User: The target is Gp46 from Burkholderiaceae: MTNEAMLQKIPVVRDQDGYFIHPDLLHFWMVTMGEAEHCTDEQWAALEAQAGIKTTIYRLENENIDHPAYVSYFDNGNLDITAWDPSPEPGWWLLEISDSEDGPYAVYATHA

The starting nanobody, numbered sequentially: QVQLQESGGGLVQAGGSLRVSCAASGRLNPFQLLAWFRQAPGKEREFLAAMSIGGGAIYGDSVRGRFTISRDYAKNSVDLQLDGLRPEDTAVYYCAALRFMRPFRFRFKRRYWGQGTQVTVSS

In silico complex, binder last:
């Protein structure tokens, strides 16, 4: 697989609870990183450079506490975050909306 | 704290099919990424397929077109349908889950492994 085309914009279909991961990023985490429990800043920067992108991250914990997705996830213990749409400026595309021990986060990409 | 339990292994003739399941004991969505691996005697663990909670799936080269990963939300499980089985598919099949540990850093992950389920394919 040539990496010149990796992590580019694709149609996004979020699952029934609102989660998503780009197939190239899924491959990165499950295969490329192997058994590693840690992705260094240098490794992430190398991925960005290889794909010709820069990335940014949003966290549900940083939304207003009355945001419907915040309430659903943090107050009610419900995995459903379909109400969360942390869309950035035009020109950015979604790489993932995933869960973590500190709550859901979203990663967006744009051209470097 | 999170346990993965594989099931559905067994003995099958070449050309046959099996469905293996990986159930999680614990909070349904702590698992961001779920994957199946296998390990044949004397070999290293081999990646087979992965699926995210968003439904995206990827496959290893050796099983492309023969195995299908799917998620069953009702059972809180990720299943692997094994079709067109061959004697060389004989292995212990392991489920793995990958959970991200830090909110600003998808840099830290913990991988959880199940105990495995034996699949044996006879000629």
């Amino acid at each position: 697989m040539t990496n010149e085309a990796m992590l580019q914009k694709i149609p996004v279909v979020r699952d029934q609870d609102g989660y998503f991961i780009h197939p190239d990023l899924l491959h990165f985490w499950m295969v490329t990183m192997g058994e590693a429990e840690h992705c260094t800043d240098e490794q992430w920067a190398a991925l960005e450079a290889q794909a010709g992108i820069k990335t940014t991250i949003y966290r549900l914990e940083n939304e207003n506490i009355d945001h419907p997705a915040y309430v659903s996830y943090f107050d009610n213990g419900n995995l459903d975050i379909t109400a969360w749409d942390p869309s950035p400026e035009p020109g950015w595309w979604l790489l993932e909306i995933s869960d973590s021990e500190d709550g859901p986060y979203a990663v967006y990409a744009t051209h470097a | 704290q999170v346990q993965l339990q594989e099931s559905g292994g067994g003995l099958v003739q070449a050309g046959g099919s099996l469905r293996v399941s990986c159930a999680a004991s614990g909070r349904l969505n702590p698992f961001q990424l779920l994957a199946w691996f296998r390990q044949a005697p004397g070999k290293e663990r081999e990646f087979l397929a992965a699926m995210s909670i968003g439904g995206g799936a990827i496959y290893g080269d050796s099983v492309r077109g023969r195995f299908t990963i799917s998620r069953d939300y009702a059972k809180n499980s990720v299943d692997l349908q094994l079709d067109g089985l061959r004697p060389e598919d004989t292995a212990v099949y392991y489920c793995a889950a990958l959970r991200f540990m830090r909110p600003f850093r998808f840099r830290f992950k913990r991988r959880y492994w199940g105990q495995g389920t034996q699949v044996t394919v006879s000629s």

Advisor: All structures and outcomes here are model predictions, and none has been tested experimentally.

User: The first round is I53G in CDR2, where Ile53 rests against the target's Tyr19. Is it harmful or helpful to the complex?

Advisor: Helpful, by prediction, so it becomes the reference. Gly53 only grazes the target, but binder Gln32 gains a hydrogen bond to target Ile97's backbone and binder Ala35 meets target Met30. Removing bulk probably lets the neighbouring loops settle.

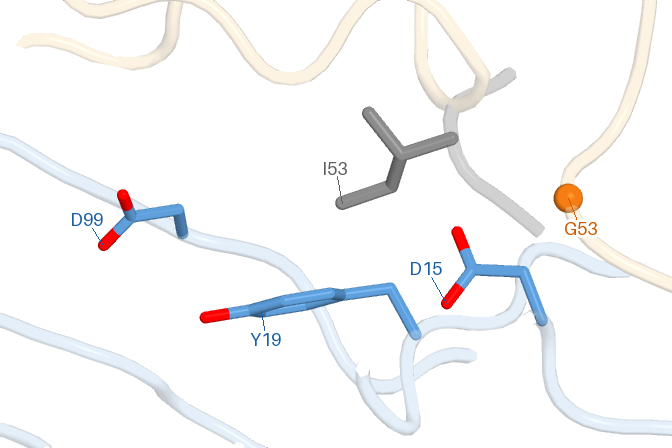
I53G near target Asp15, Tyr19 and Asp99, with the old side chain gray, the new orange and target residues blue. Only one of the repeated predictions is pictured each time, with dashes for its possible hydrogen bonds; the discussion ignores those that don't recur across predictions.

User: Next is L98K in CDR3. Leu98 lies against the target's Trp29 and Met30. Is binding lower or higher?

Advisor: Predicted binding is much lower. Lys98 hydrogen-bonds to the backbone of target Trp29 and Gly34 and still touches Met30. Those bonds probably cannot repay burying a charge in a greasy patch.

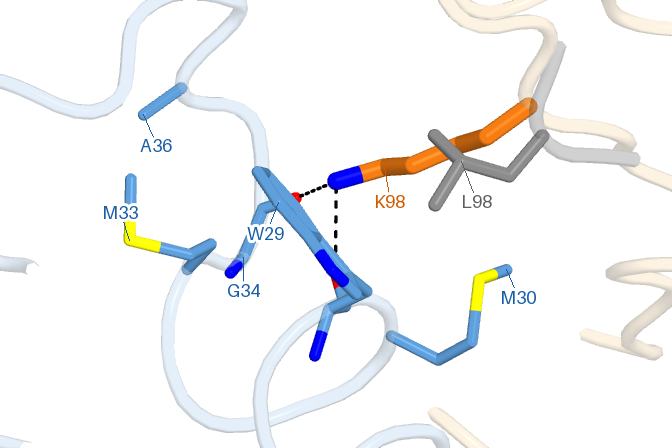
L98K with target Trp29, Met30 and Gly34.

User: CDR3's Phe100 contacts target Trp29, Ser100 and Tyr105, with a backbone bond to Glu101. Does F100K leave binding increased, decreased or unchanged?

Advisor: Decreased, in the model. Lys100 keeps the backbone bond and Trp29 contact, adding a salt bridge to target Glu96 and a hydrogen bond to Tyr105. The ring's broad nonpolar surface seems worth more here.

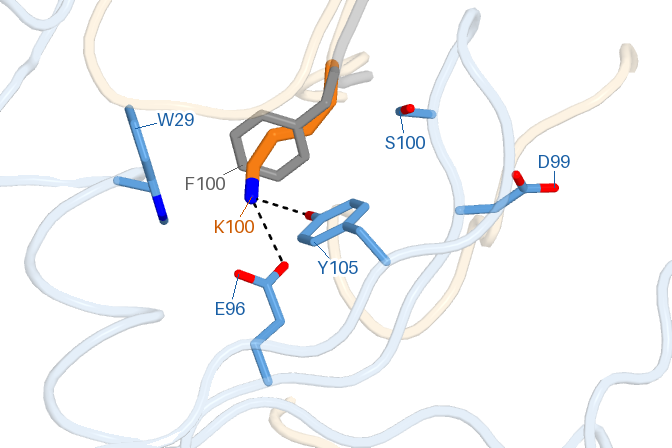
F100K with target Trp29, Glu96 and Tyr105.

User: Is N29Y/Q32Y/S52M favourable or unfavourable? In CDR1, Asn29 and Gln32 touch target Tyr19, and Gln32 hydrogen-bonds to Ile97 and Ser98. CDR2's Ser52 skims target Ile21 and Leu26.

Advisor: Strongly unfavourable, as predicted. The model cannot place this variant reliably, so its contacts are unknown. Three larger side chains may crowd the interface, but none can be singled out.

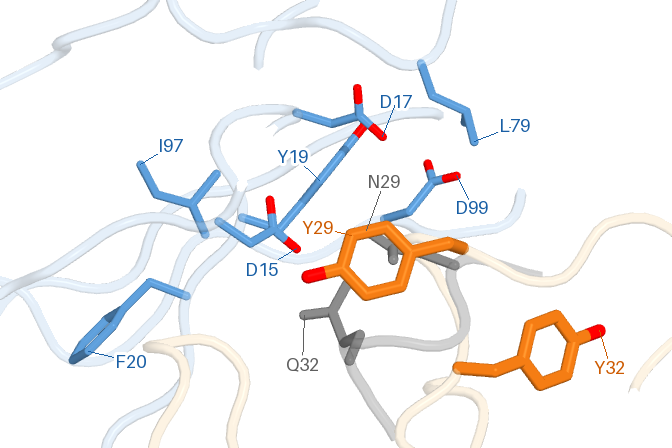
Q32Y and N29Y laid onto the earlier pose, near target Tyr19, Ile97 and Asp99.

User: Does R27L/G53A/R105T harm or help? CDR1's Arg27 touches target Tyr73, Gly53 grazes Tyr19 and its neighbours, and CDR3's Arg105 brushes Asp41.

Advisor: Neither; it is predicted to be roughly neutral, so the reference stays. Leu27 has no stable contact, Thr105 skims target Arg59, and Ala53 meets Tyr19. Binder Phe106 gains target Trp29, Trp44 and Ile57, so gains and losses may cancel.

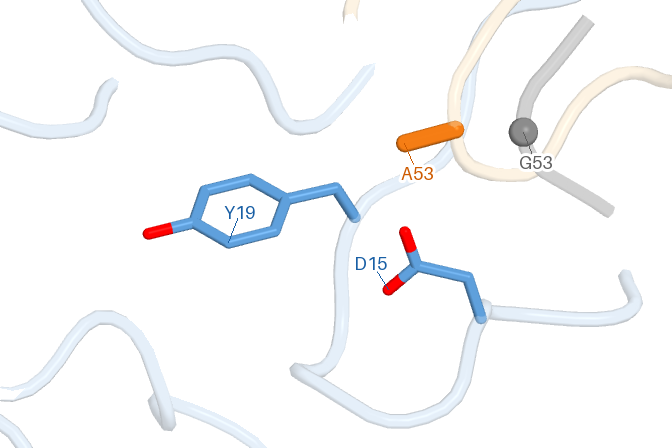
G53A with target Asp15 and Tyr19.

User: Is binding lower or higher after L33I/S52N/G54E? All three touch the target lightly: CDR1's Leu33 at Ile21 and Met30, Ser52 at Ile21 and Leu26, and CDR2's Gly54 at Val13 and Asp15.

Advisor: Lower, by prediction. Ile33 meets target Leu26 and Met30, Asn52 bonds to Ile21's backbone, and Glu54 touches Val13. However, binder Gln32 and Ala35 lose contacts gained in the first round. An acid near target Asp15 may also cost something.

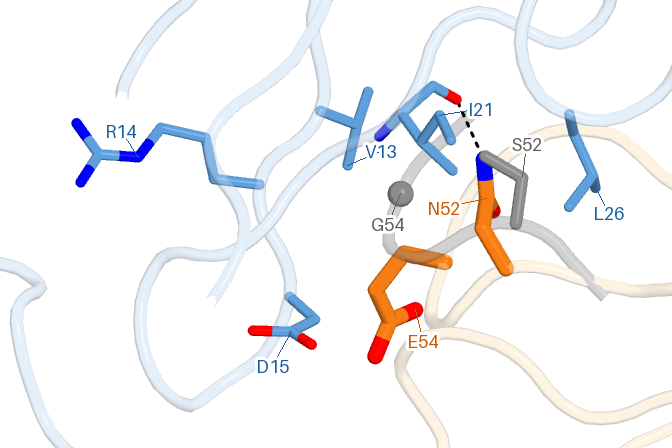
S52N and G54E with target Val13, Asp15 and Ile21.

User: CDR1's Phe31 has no lasting target contact. How would you classify F31Y?

Advisor: Predicted binding is unchanged. Tyr31 only brushes target Asp17, so the added hydroxyl probably has little to do.

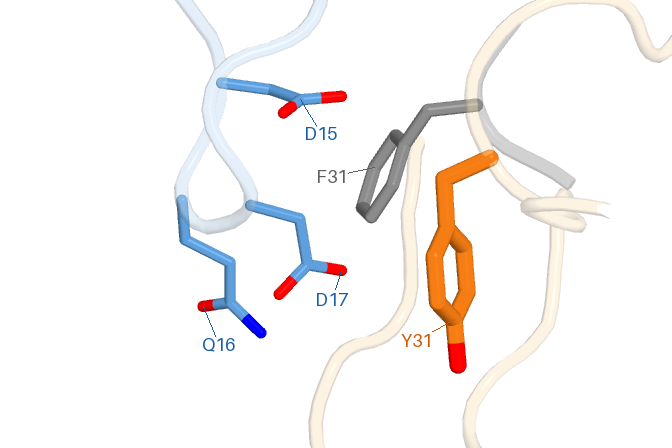
F31Y with target Asp15, Gln16 and Asp17.

User: Is G53F/G55Y/R102Y favourable or unfavourable? Gly53 skims the target around Tyr19, CDR2's Gly55 has no regular partner, and CDR3's Arg102 grazes target Asp102.

Advisor: Unfavourable, in the model. Phe53 lies against target Tyr19, Phe20 and Ile21, Tyr55 reaches Ile10 and Pro23, and Tyr102 meets Arg59 and Tyr105. Binder Gln32 loses its bonds to target Ile97 and Ser98, suggesting that the added bulk displaces CDR1.

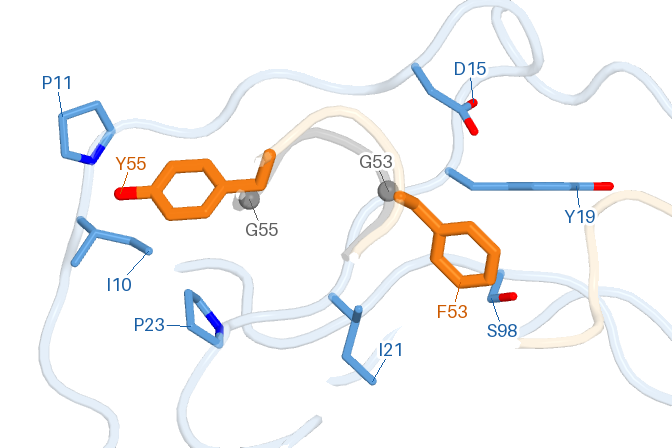
G53F and G55Y with target Ile10, Tyr19, Ile21 and Pro23.

User: Is G53L alone, at that same lightly touching glycine, harmful or helpful?

Advisor: It is predicted to be harmful. Leu53 contacts target Tyr19, Phe20 and Ile21 and makes a backbone bond with Ile21, yet binder Gln32 loses the same two bonds. This single swap supports the idea that position 53 should stay small.

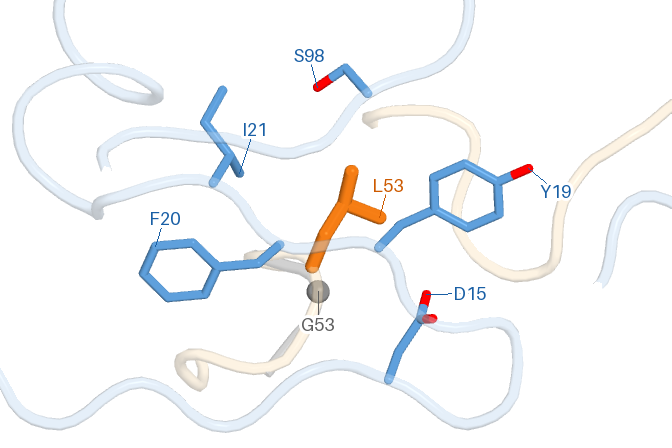
G53L with target Tyr19, Phe20 and Ile21.

User: CDR3's Phe106 makes a backbone bond with target Cys39. Is binding lower or higher after F106H?

Advisor: Neither; the prediction is essentially the same. His106 keeps that bond and adds one to target Asp41. In this pose the backbone probably matters more than which ring it carries.

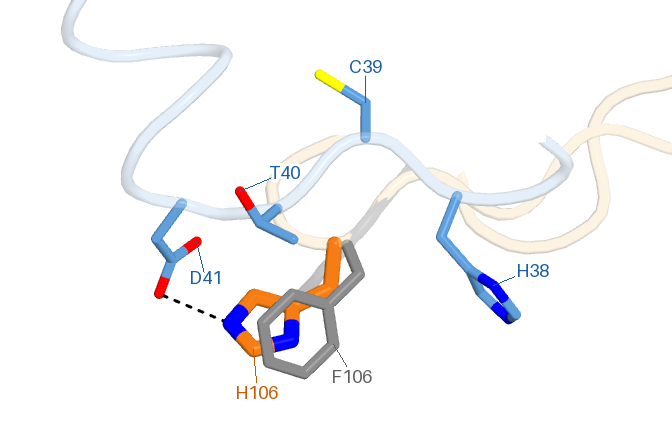
F106H with target Cys39 and Asp41.

User: How would you classify A35N/R99E/F106Y? CDR1's Ala35 touches target Met30, CDR3's Arg99 brushes Ser100 and Glu101, and Phe106 bonds to Cys39.

Advisor: Predicted binding is decreased. Asn35 and Tyr106 keep those contacts, while Glu99 drifts out of contact. Repulsion from target Glu101 or a polar group against Met30 could be responsible.

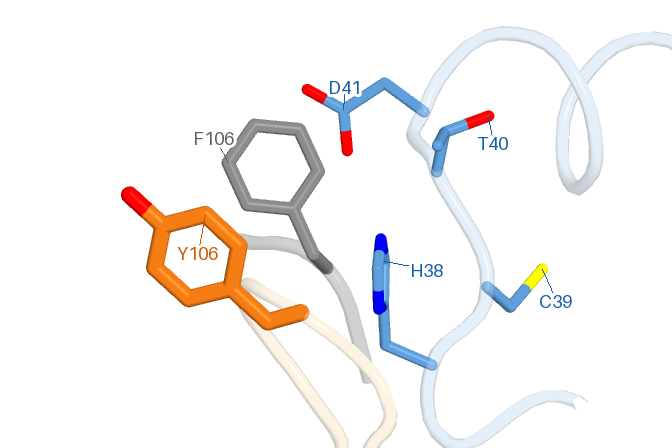
F106Y with target His38, Cys39 and Asp41.

User: Is G54K/P103A/F104L favourable or unfavourable? Gly54 grazes target Val13 and Asp15. In CDR3, Pro103 rests on target Ser100 and Tyr105, and Phe104 skims Arg59.

Advisor: Very unfavourable, by prediction. Ala103 loses its hold, Lys54 only brushes target Asp15, and Leu104 hardly reaches Asp102. Losing the rigid proline may loosen CDR3, though the swaps cannot be separated.

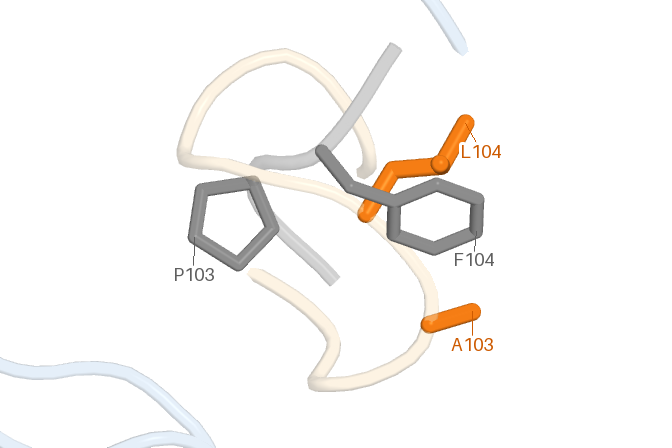
P103A and F104L, with the old binder laid onto the new pose and no target residue close enough to draw.

User: Does N29I/R102W/F108T harm or help? Asn29 touches target Tyr19, Arg102 grazes Asp102, and CDR3's Phe108 lies against His38.

Advisor: It is predicted to help greatly and becomes the reference. Trp102 rests against target Arg59 and Asp102, with a backbone bond to the latter, while Ile29 and Thr108 make little or no contact. Binder Pro30 gains target Tyr19 and Asp99, and binder Ala50 gains Met30. Gln32's bond to Ile97 goes, so it is apparently dispensable. A broad ring suits an arginine neighbour, but the credit belongs to the set.

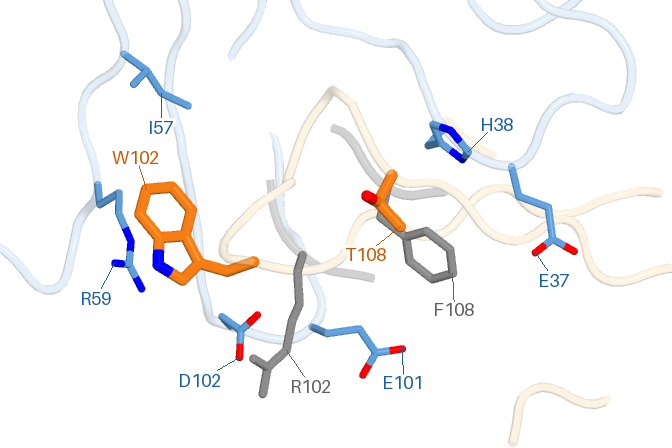
R102W and F108T with target His38, Arg59 and Asp102.

User: Is binding lower or higher after G53H/F106Y/T108S? Gly53 now skims target Val13, Phe106 sits against Trp29, Trp44 and Ile57, and Thr108 brushes Glu37 through Cys39.

Advisor: Far lower, in the model. His53 reaches target Tyr19, Ile21 and Ser98, but binder Ser52 loses its backbone bond with Ile21. Tyr106 leaves the hydrophobic patch, and Ser108 stays marginal. Both bulk at 53 and the vacated patch are plausible causes.

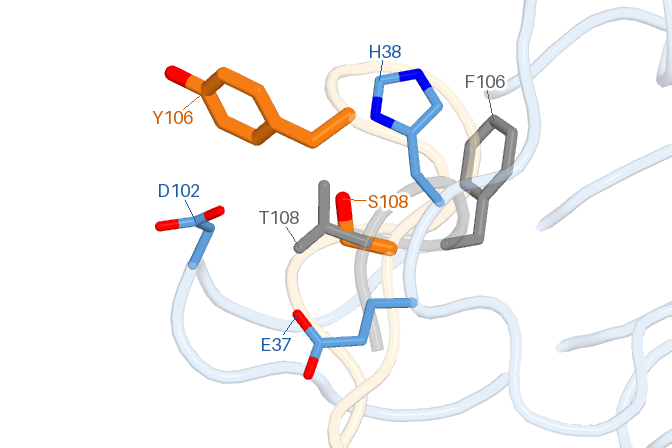
F106Y and T108S near target Glu37, His38 and Asp102, with the old binder laid onto the new pose.

User: How would you classify P30G/R107F? CDR1's Pro30 touches target Tyr19 and Asp99. CDR3's Arg107 has a backbone bond with Cys39 and a salt bridge to Asp41.

Advisor: Predicted binding is sharply decreased. Gly30 loses contact, and Phe107 trades both polar links for target Trp29, Trp44 and Tyr105. The new packing probably cannot replace those links and the proline's support.

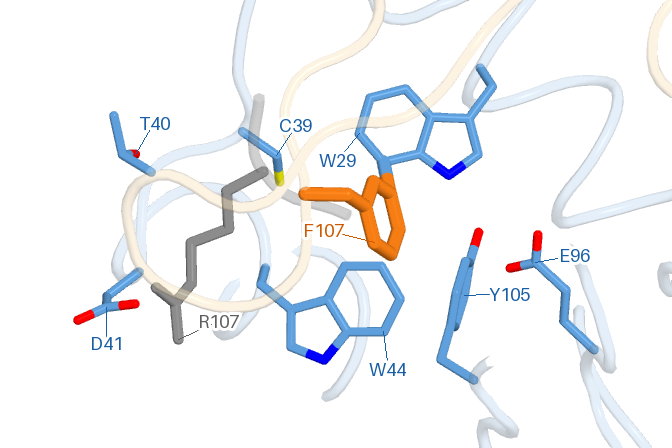
R107F with target Trp29, Cys39, Asp41 and Trp44.

User: Is G54F/F106L favourable or unfavourable? Gly54 now makes a backbone bond with target Val13, and Phe106 covers Trp29, Trp44 and Ile57.

Advisor: It is predicted to be highly unfavourable. Phe54 touches target Val13 and Asp15 without that bond, and Leu106 merely grazes Asp41. Glycine may allow the backbone shape that the bond needs, and leucine may be a poor substitute for the ring.

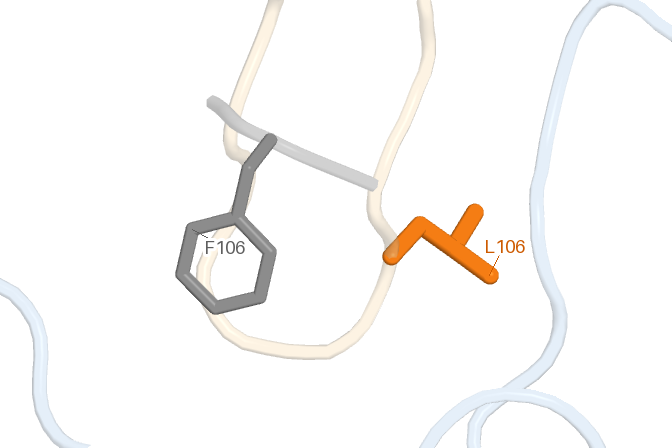
F106L, with the old binder laid onto the new pose and no target residue close enough to draw.

User: Does S52I/R105Y/R107Y harm or help? Ser52 bonds to target Ile21's backbone and touches Pro23, Arg105 rests on target Tyr105, and Arg107 holds Cys39 and Asp41.

Advisor: The model predicts considerable harm. Ile52 meets target Pro23 and Leu26 but loses the Ile21 bond, and binder Tyr105 only skims Asp41. Tyr107 keeps the Cys39 bond and reaches Trp29, Trp44 and Glu96. Removing two positive charges near acidic target residues may outweigh that packing.

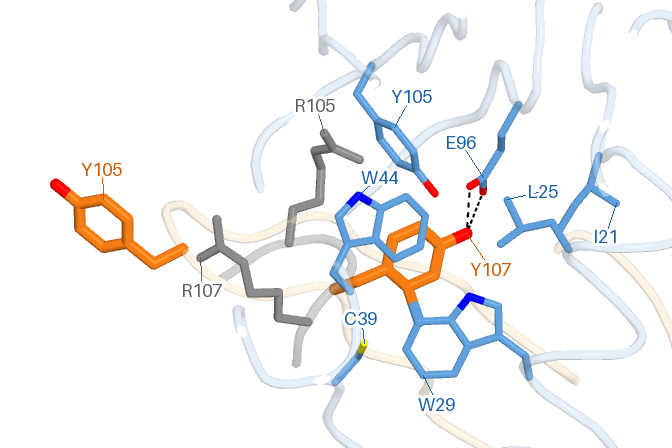
R107Y and R105Y with target Trp29, Cys39, Trp44 and Glu96.

User: Is binding lower or higher after P30G/L33A? Pro30 lies against target Tyr19 and Asp99, and Leu33 brushes Met30, Ser98 and Asp99.

Advisor: Much lower, as modelled, and the pose shifts. Both new residues hardly reach the target, and binder Gln32 loses target Ile21. The smaller residues probably leave CDR1 too flexible and poorly supported.

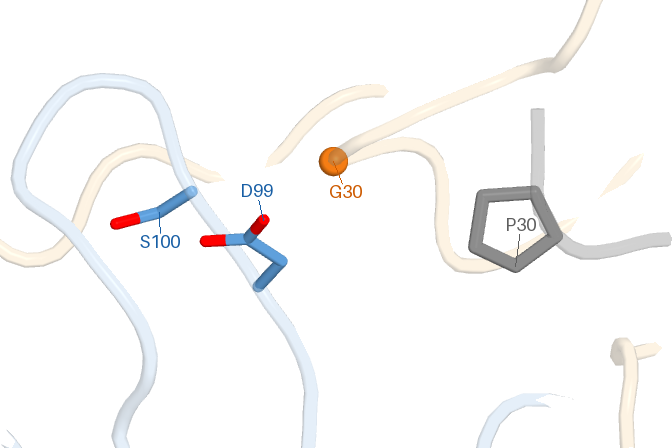
P30G near target Asp99 and Ser100, with the old binder laid onto the new pose.

User: How would you classify G55D/R107K? Gly55 has no regular partner, and Arg107 holds target Cys39 and Asp41.

Advisor: Predicted binding is increased, making this the reference. Asp55 touches target Val13. Lys107 keeps the Cys39 bond, lies against Trp29, forms a salt bridge with Glu96 and hydrogen-bonds to target Tyr105. Lysine found these partners from position 100 too, but here no phenylalanine is sacrificed. That may explain the gain, though neither swap appears alone.

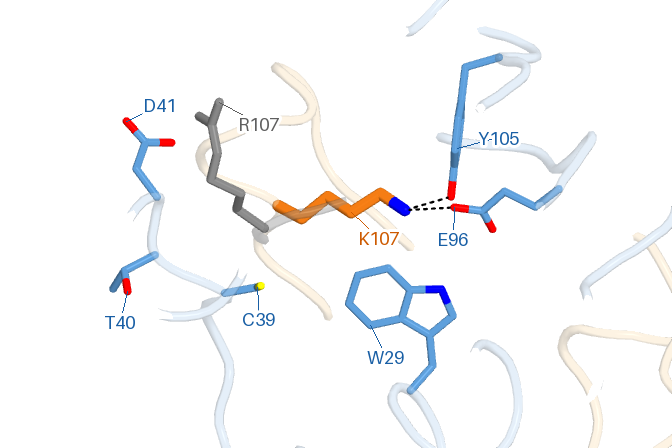
R107K with target Trp29, Cys39, Glu96 and Tyr105.

User: Which design is best overall?

Advisor: The one carrying N29I/I53G/G55D/R102W/R107K/F108T, predicted to bind far better than the start, with a confidently modelled interface: QVQLQESGGGLVQAGGSLRVSCAASGRLIPFQLLAWFRQAPGKEREFLAAMSGGDGAIYGDSVRGRFTISRDYAKNSVDLQLDGLRPEDTAVYYCAALRFMWPFRFKTKRRYWGQGTQVTVSS

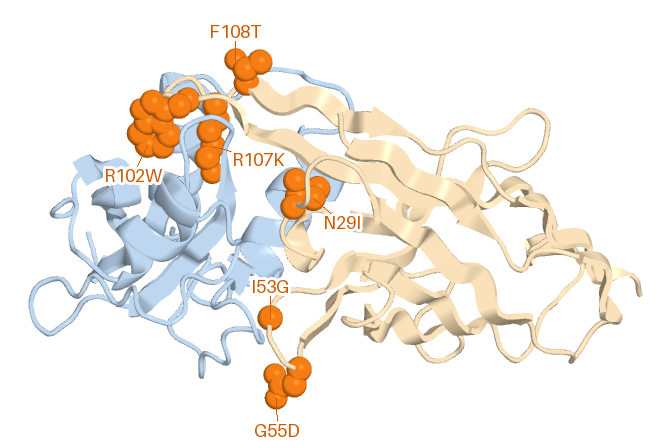
The final complex, with the target pale blue, the binder pale orange and changed side chains as orange spheres.

User: What does this target want from a binder?

Advisor: The predictions favor nonpolar cover for target Leu26, Trp29 and Met30, supplied by binder Ala50, Ile58, Leu98 and Phe100. They also favor CDR3 aromatics: Trp102 against target Ile57 and Arg59, and a phenylalanine against Trp44, which in the final pose is Phe104 rather than Phe106. Positive side chains suit the nearby acids, with binder Arg99 at target Glu101 and Lys107 at Glu96.

In CDR2, they favor small residues at 52 to 54, allowing backbone bonds with target Ile21 and Val13. In CDR1, they favor keeping Pro30 against target Tyr19.

They argue against lysine at 98 or 100 and bulk at 53. Less certainly, since these swaps came in groups, they discourage replacing Pro30, Gly54 or Pro103, or putting an aromatic at 107. Extra contacts often fail to improve predicted binding when existing ones are displaced.